Q: The target is a CopG-family ribbon-helix-helix protein from Metallosphaera, possibly a single domain of it: MKVISFKLERNKAEEARKILRGQKTTLSSQIRKYVERVIDQNLPVSAELEGDRLVIITVKVPDELYQKISRFVEEKRVKRSALLRTAVYMFVEENKRAKNDLTPLNTT

The starting nanobody, numbered sequentially: QVQLVESGGGLVQPGGRLRLSCAASGFTFDFYPNQWYRQSPGTERELVAAILVIIGVTDYGDSVKGRFTISRDNAKTTVYLEMNSLKPEDTATYYCSAGYGGRSYWGRGTQVTVSS

Computed backbone of the complex, before any changes:
Amino acid sequence: MKVISFKLERNKAEEARKILRGQKTTLSSQIRKYVERVIDQNLPVSAELEGDRLVIITVKVPDELYQKISRFVEEKRVKRSALLRTAVYMFVEENKRAKNDLTPLNTT
Amino acid sequence: QVQLVESGGGLVQPGGRLRLSCAASGFTFDFYPNQWYRQSPGTERELVAAILVIIGVTDYGDSVKGRFTISRDNAKTTVYLEMNSLKPEDTATYYCSAGYGGRSYWGRGTQVTVSS
Repeated sequence: MKVISFKLERNKAEEARKILRGQKTTLSSQIRKYVERVIDQNLPVSAELEGDRLVIITVKVPDELYQKISRFVEEKRVKRSALLRTAVYMFVEENKRAKNDLTPLNTT
Repeated sequence: QVQLVESGGGLVQPGGRLRLSCAASGFTFDFYPNQWYRQSPGTERELVAAILVIIGVTDYGDSVKGRFTISRDNAKTTVYLEMNSLKPEDTATYYCSAGYGGRSYWGRGTQVTVSS
């Protein structure tokens, strides 16, 4: 297991924690999931980090995933922190869409 | 049975414009087309544009920034490439692609020729 730390907007961290409240999963688990999706689909990452209030997020990743991350960021010429932040943004946004789609019969 | 079909290519004058479309079938937007590549004879395939649909992030090859725009129609699983201020150097076969599970899926390509 390897440890990665990155800066994130405080309000995004709070949004993520609210989503996780009452769930059987962790922010680190969700970050690993979305990082793998970005890498597997060869997706672009967000370069932007805005705001004047930042927090540090720490995530544990398996050695295999750490090597995938290292190759991806080198090949794409992006910062490792940008990939990790992108994963948080994806988690937050996907859960907003699921919440906004509240009909009990919408079961995709 | 994943299928990607590009369309909208053709012959156009320098300075002209084209809009390419990539129609996808057989998968959801989590696995939909999200990239455009191009290749000229004797060259390597190069990235033109990419989109991370969930958060709307885009990226472009240096030679097309400011001239090309990638976009998506969520309702129809179609990805577009709007190409403006076309140059002879943009002449190539254009491919849309989607990545899933470490694999790349490609369309057949559509030819764009920029010539006077």

A: All structures and outcomes here are computed predictions, not laboratory measurements.

Q: What happens with asparagine in place of the nanobody's Asp30, in CDR1, and arginine in place of Tyr100, in CDR3?

A: Predicted binding is far weaker, with no reliable pose. Asp30 forms a salt bridge with target Arg37, which neutral asparagine cannot keep, while Tyr100 has no consistent contact. Either replacement could be responsible.

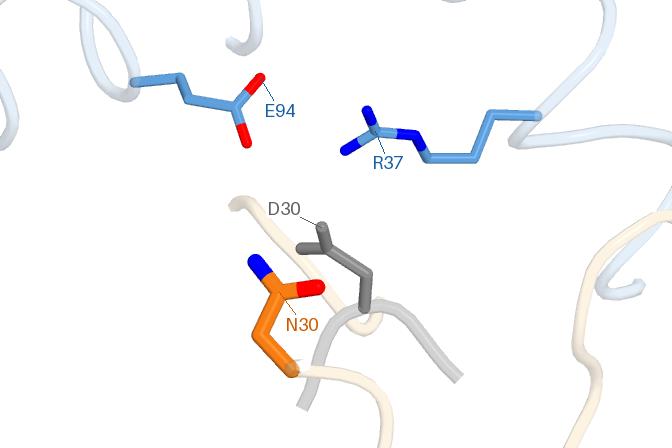
Asparagine in place of Asp30, overlaid on the earlier pose, with the old side chain gray, the new one orange and target Arg37 and Glu94 blue. The close-ups each come from a single predicted structure, whose polar contacts are dashed; the discussion ignores those that don't recur across predictions.

Q: Back on the starting design, what about phenylalanine in place of Leu52, in CDR2?

A: Predicted affinity is lower, and the pose is uncertain. Leucine rests against target Leu43, Pro44 and Met90, where a rigid aromatic ring may fit poorly.

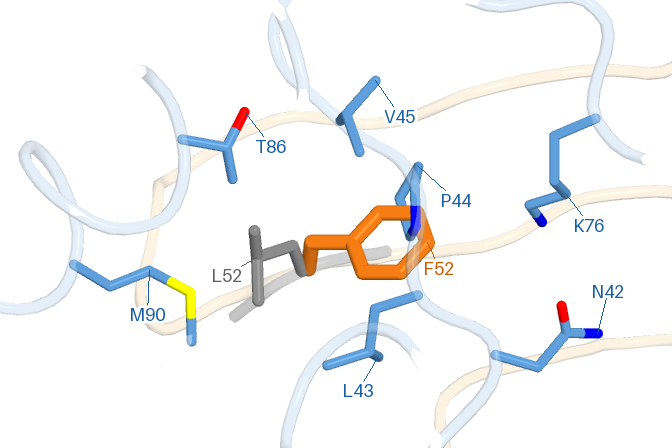
Phenylalanine in place of Leu52, overlaid near target Leu43, Pro44 and Met90.

Q: And proline in place of Asp59, in CDR2?

A: The modelled interface deteriorates sharply, leaving no dependable pose. Asp59 only grazes target Pro44, so contacts explain little; proline may distort the nanobody's backbone.

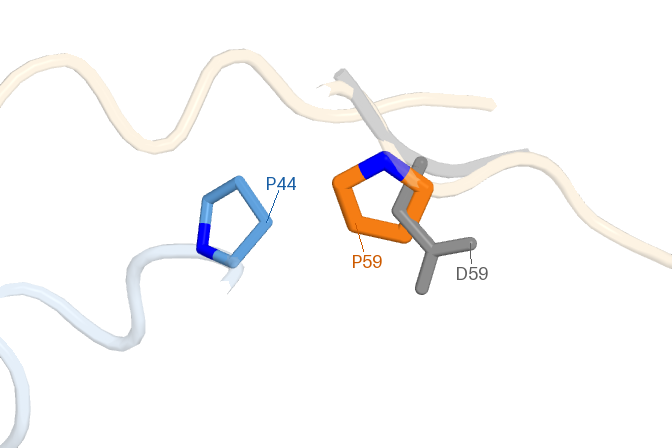
Proline in place of Asp59, overlaid near target Pro44.

Q: How about serine in place of Gln35, in CDR1, with lysine in place of Gly102, in CDR3?

A: Predicted binding is much weaker, without a settled pose. Gln35 hydrogen-bonds to target Asn42 and the backbone of Gln41 and Asn42, probably beyond serine's reach. Gly102 just brushes target Asp40, but lysine's bulk could also contribute.

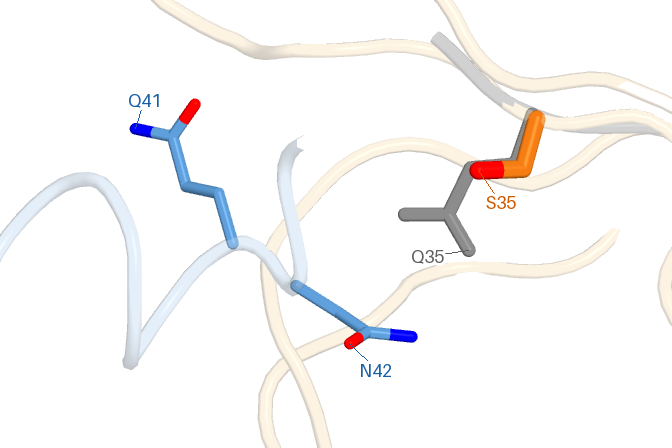
Serine in place of Gln35, overlaid near target Gln41 and Asn42.

Q: What of aspartate in place of Ile54, in CDR2, and lysine in place of Gly101, in CDR3?

A: Predicted affinity is far lower, and no clear pose emerges. Ile54 lies against target Met90, Glu93 and Glu94, so aspartate would trade a hydrophobic contact for likely charge repulsion. Gly101 makes no lasting contact, and lysine's share is unknown.

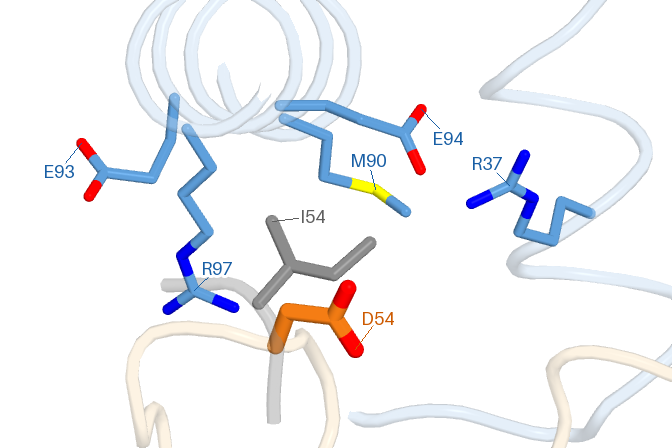
Aspartate in place of Ile54, overlaid near target Met90, Glu93 and Glu94.

Q: And leucine in place of Phe31, in CDR1, with glutamate in place of Asp59?

A: The modelled interface deteriorates greatly, and its pose is unreliable. Phe31 only skims target Gln41, as Asp59 does Pro44, so the contacts don't explain this.

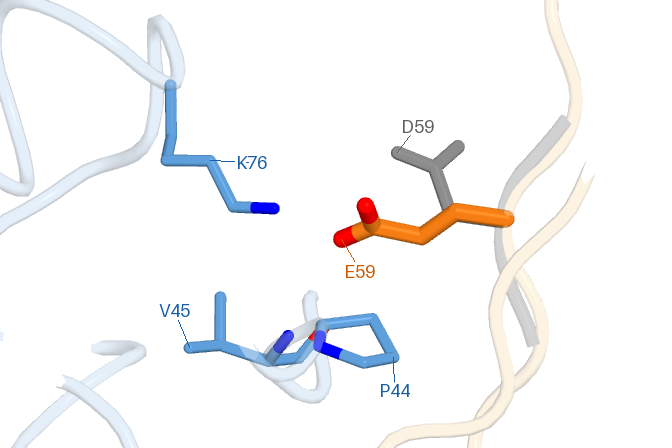
Glutamate in place of Asp59, overlaid near target Pro44 and Val45.

Q: What does asparagine in place of Asp30 do alone?

A: It makes predicted binding far weaker, with no trustworthy pose. Losing the salt bridge to target Arg37 may matter in this setting, even though the replacement also removes a negative charge near target Glu94.

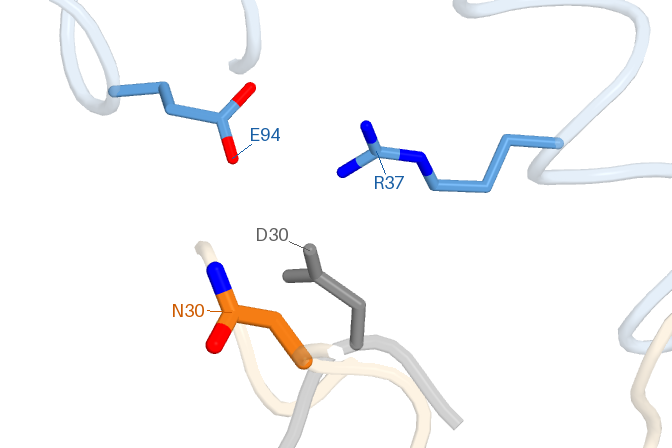
Asparagine in place of Asp30, overlaid near target Arg37 and Glu94.

Q: And serine in place of Tyr100?

A: Predicted affinity is much lower, and the pose is unresolved. Tyr100 has no stable target contact to lose, so any role is presumably indirect, perhaps in shaping CDR3.

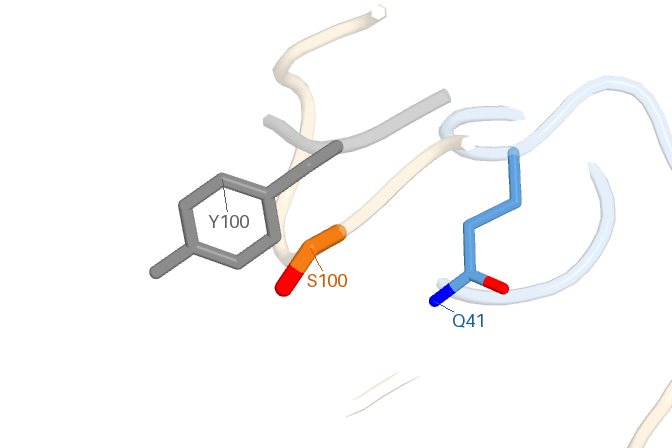
Serine in place of Tyr100, overlaid near target Gln41.

Q: What about asparagine in place of Leu52?

A: The modelled interface improves greatly, making this the best design so far. Asn52 keeps leucine's contacts with target Pro44 and Met90 and adds a hydrogen bond to the Pro44 backbone, which plausibly helps seat CDR2. The gain comes despite lost contacts elsewhere, including the bond from framework Tyr37 to target Asn42.

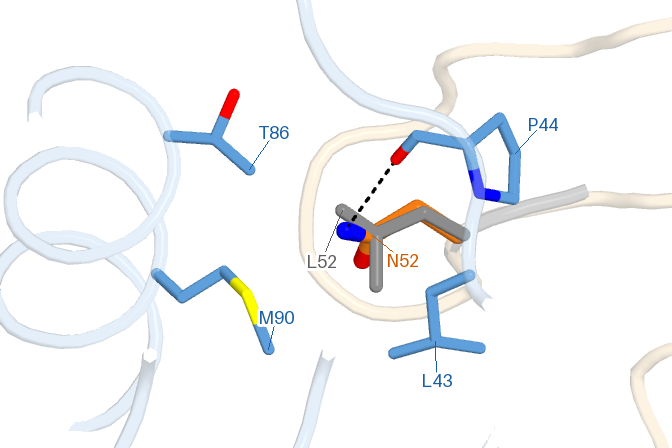
Asparagine in place of Leu52, beside target Leu43, Pro44 and Met90.

Q: With Asn52 carried forward, how does asparagine in place of Asp30 fare?

A: Predicted affinity is about the same, so Asp30 stays. The salt bridge goes, but Asn30 still leans on target Arg37, gains a backbone hydrogen bond with Gln41 and removes the like charge near Glu94. Framework Lys76 also meets target Arg97. These changes may cancel out.

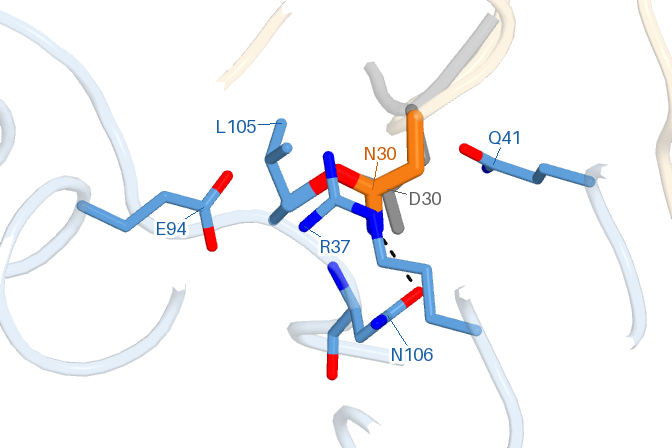
Asparagine in place of Asp30, beside target Arg37, Gln41 and Glu94.

Q: And serine in place of Asn52?

A: Predicted binding is far weaker, with the pose in doubt. Serine is polar too, but may be too short to reproduce asparagine's fit against target Pro44 and Met90.

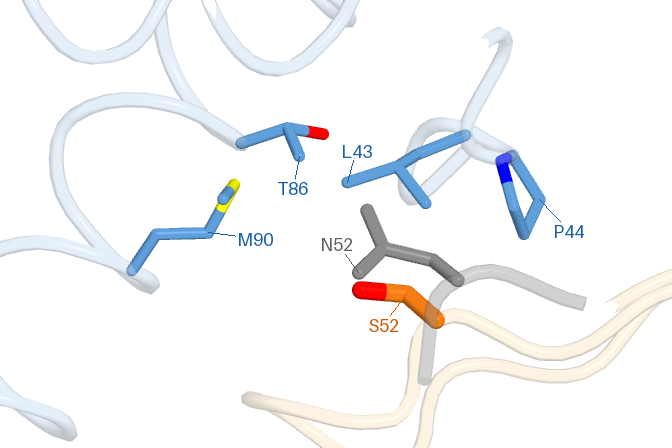
Serine in place of Asn52, near target Pro44 and Met90.

Q: How about glycine in place of Asp30 and serine in place of Ile55, in CDR2?

A: The modelled interface deteriorates severely, and no firm pose remains. Glycine has no side chain to offer target Arg37, and serine lacks the hydrophobic bulk that Ile55 sets against target Tyr89 and Met90. Either loss could account for it.

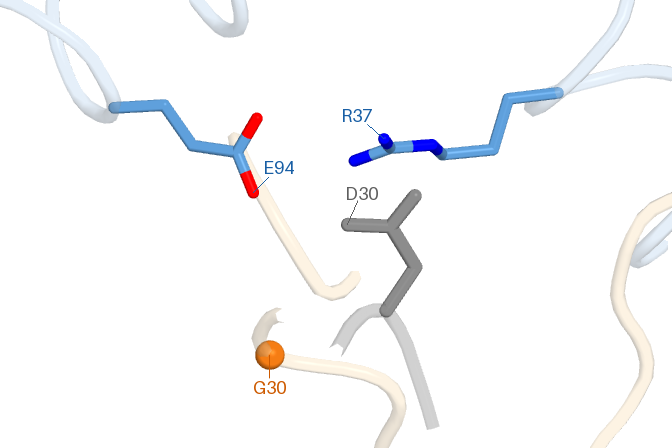
Glycine in place of Asp30, overlaid near target Arg37 and Glu94.

Q: What about methionine in place of Asn52 and phenylalanine in place of Ile54?

A: Predicted affinity is much lower, without a credible pose. Methionine cannot make asparagine's bond to the target Pro44 backbone, and phenylalanine may crowd target Met90, Glu93 and Glu94. Their effects can't be separated.

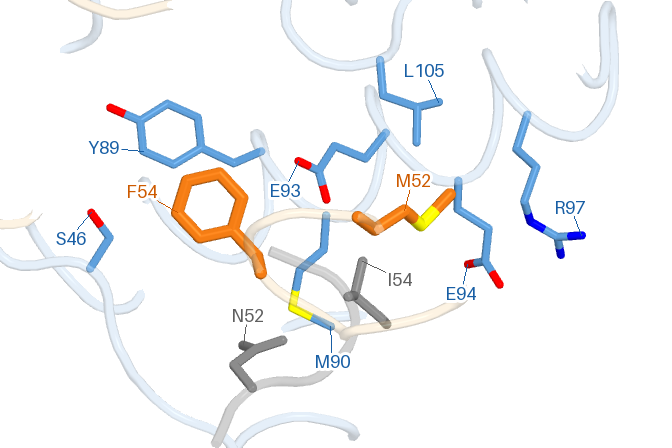
Methionine in place of Asn52 and phenylalanine in place of Ile54, near target Met90, Glu93 and Glu94.

Q: And tryptophan in place of Ala50 with leucine in place of Val57, both in CDR2?

A: Predicted binding is far weaker, and the pose is ill-defined. Both original residues sit against target Pro44, with Val57 also touching Ser46. Enlarging them together probably overfills that space.

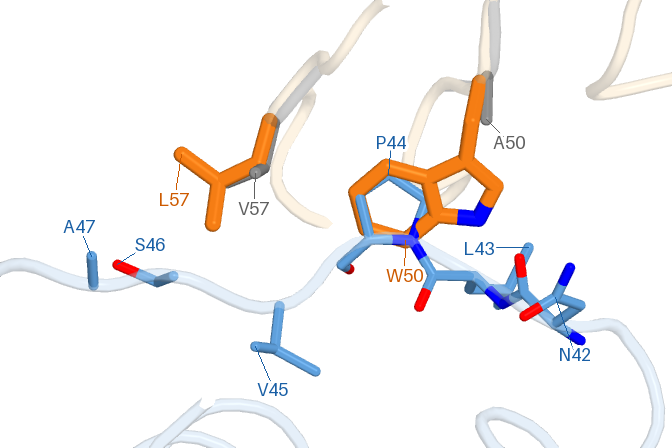
Tryptophan in place of Ala50 and leucine in place of Val57, overlaid near target Pro44 and Ser46.

Q: What comes of serine in place of Phe29, in CDR1, and arginine in place of Gly99, in CDR3?

A: Predicted affinity is higher, and this becomes the best design so far. Gly99 offers only a backbone hydrogen bond to target Gln41, whereas Arg99 lies along Asp40 and Gln41 and hydrogen-bonds to the Asp40 backbone. Position 29 has no persistent contact either way. Arginine's reach is the likelier explanation, though neither replacement appears alone.

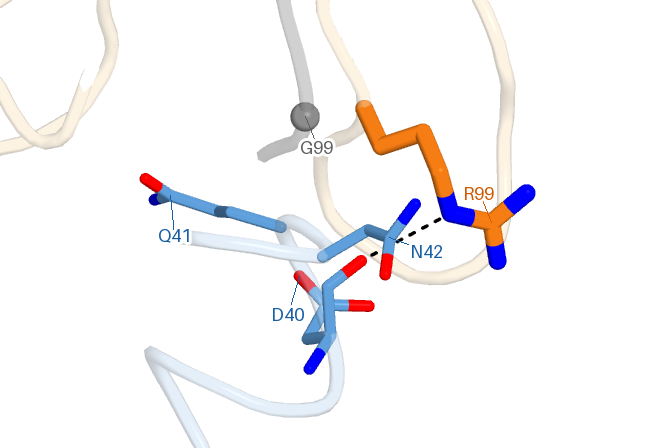
Arginine in place of Gly99, beside target Asp40, Gln41 and Asn42.

Q: With Ser29 and Arg99 kept, what does asparagine in place of Asp30 do now?

A: The modelled interface deteriorates sharply, with no reliable pose. Here Asp30 shows only a backbone hydrogen bond to target Gln41, which asparagine could also make, so the contacts leave this unexplained.

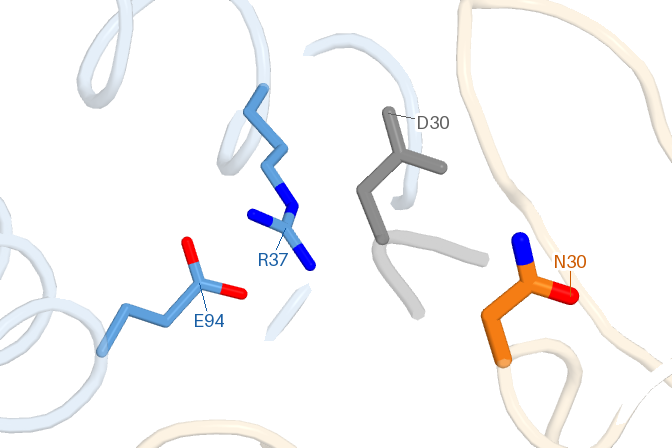
Asparagine in place of Asp30, overlaid near target Arg37 and Glu94.

Q: How about glycine in place of Pro33, in CDR1, and leucine in place of Ile54?

A: Predicted binding is stronger, giving a new best design so far. Leu54 covers target Met90, Glu93 and Glu94 as isoleucine does. Gly33 lightly touches target Gln41 and Leu43, where proline has no regular contact. The nanobody's Asp30 and Tyr32 settle against target Arg37, and Tyr32 gains a backbone hydrogen bond to Gln41, although Asn52 loses its bond to Pro44. A more flexible CDR1 may be responsible, but neither replacement is isolated.

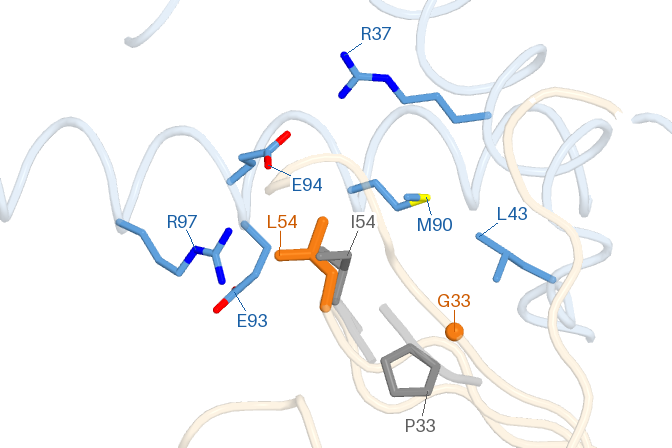
Glycine in place of Pro33 and leucine in place of Ile54, near target Arg37, Leu43 and Met90.

Q: From there, what about methionine in place of Leu54 and tryptophan in place of Asp59?

A: Predicted affinity is essentially unchanged, so neither is kept. Met54 retains leucine's contacts and also reaches target Arg97, while Trp59, like aspartate, scarcely meets target Pro44.

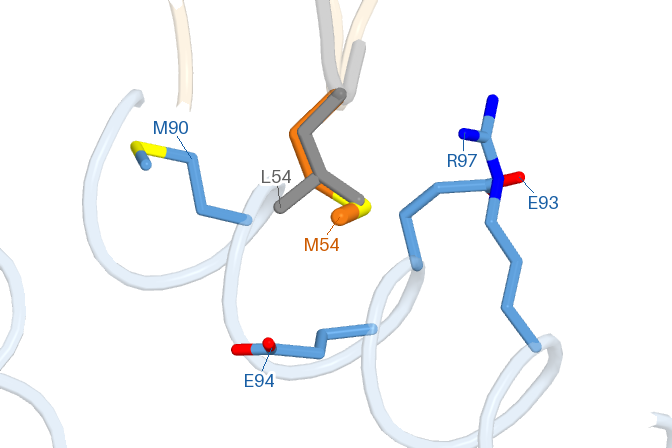
Methionine in place of Leu54, beside target Met90, Glu93, Glu94 and Arg97.

Q: Which design is best overall?

A: The one carrying Ser29, Gly33, Asn52, Leu54 and Arg99, with a confidently modelled interface and far stronger predicted binding than the start: QVQLVESGGGLVQPGGRLRLSCAASGFTSDFYGNQWYRQSPGTERELVAAINVLIGVTDYGDSVKGRFTISRDNAKTTVYLEMNSLKPEDTATYYCSARYGGRSYWGRGTQVTVSS

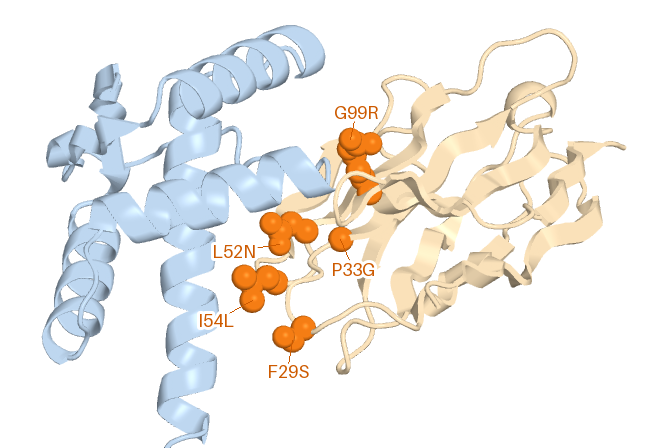
The final complex, with the target pale blue, the nanobody pale orange and changed side chains as orange spheres.

Q: What does this target want from a binder?

A: Along the target's Asp40 to Asn42 stretch, the predictions favor long polar side chains that reach the backbone, like the nanobody's Gln35 and Arg99. At target Arg37 they favor Asp30, which asparagine matches in only one setting, and Tyr32, which hydrogen-bonds to both Arg37 and Glu94.

Around target Pro44 they favor compact Ala50 and Val57, with Asn52, whose advantage may involve fit as well as hydrogen bonding. The helical patch of target Tyr89, Met90, Glu93 and Glu94 suits aliphatic residues like Leu54 and Ile55.

The predictions disfavor phenylalanine or serine at nanobody position 52, proline at 59 and serine at 100. Paired replacements also caution, less conclusively, against aspartate or phenylalanine at 54, shortening 35 or 55, and adding bulk at 50 and 57.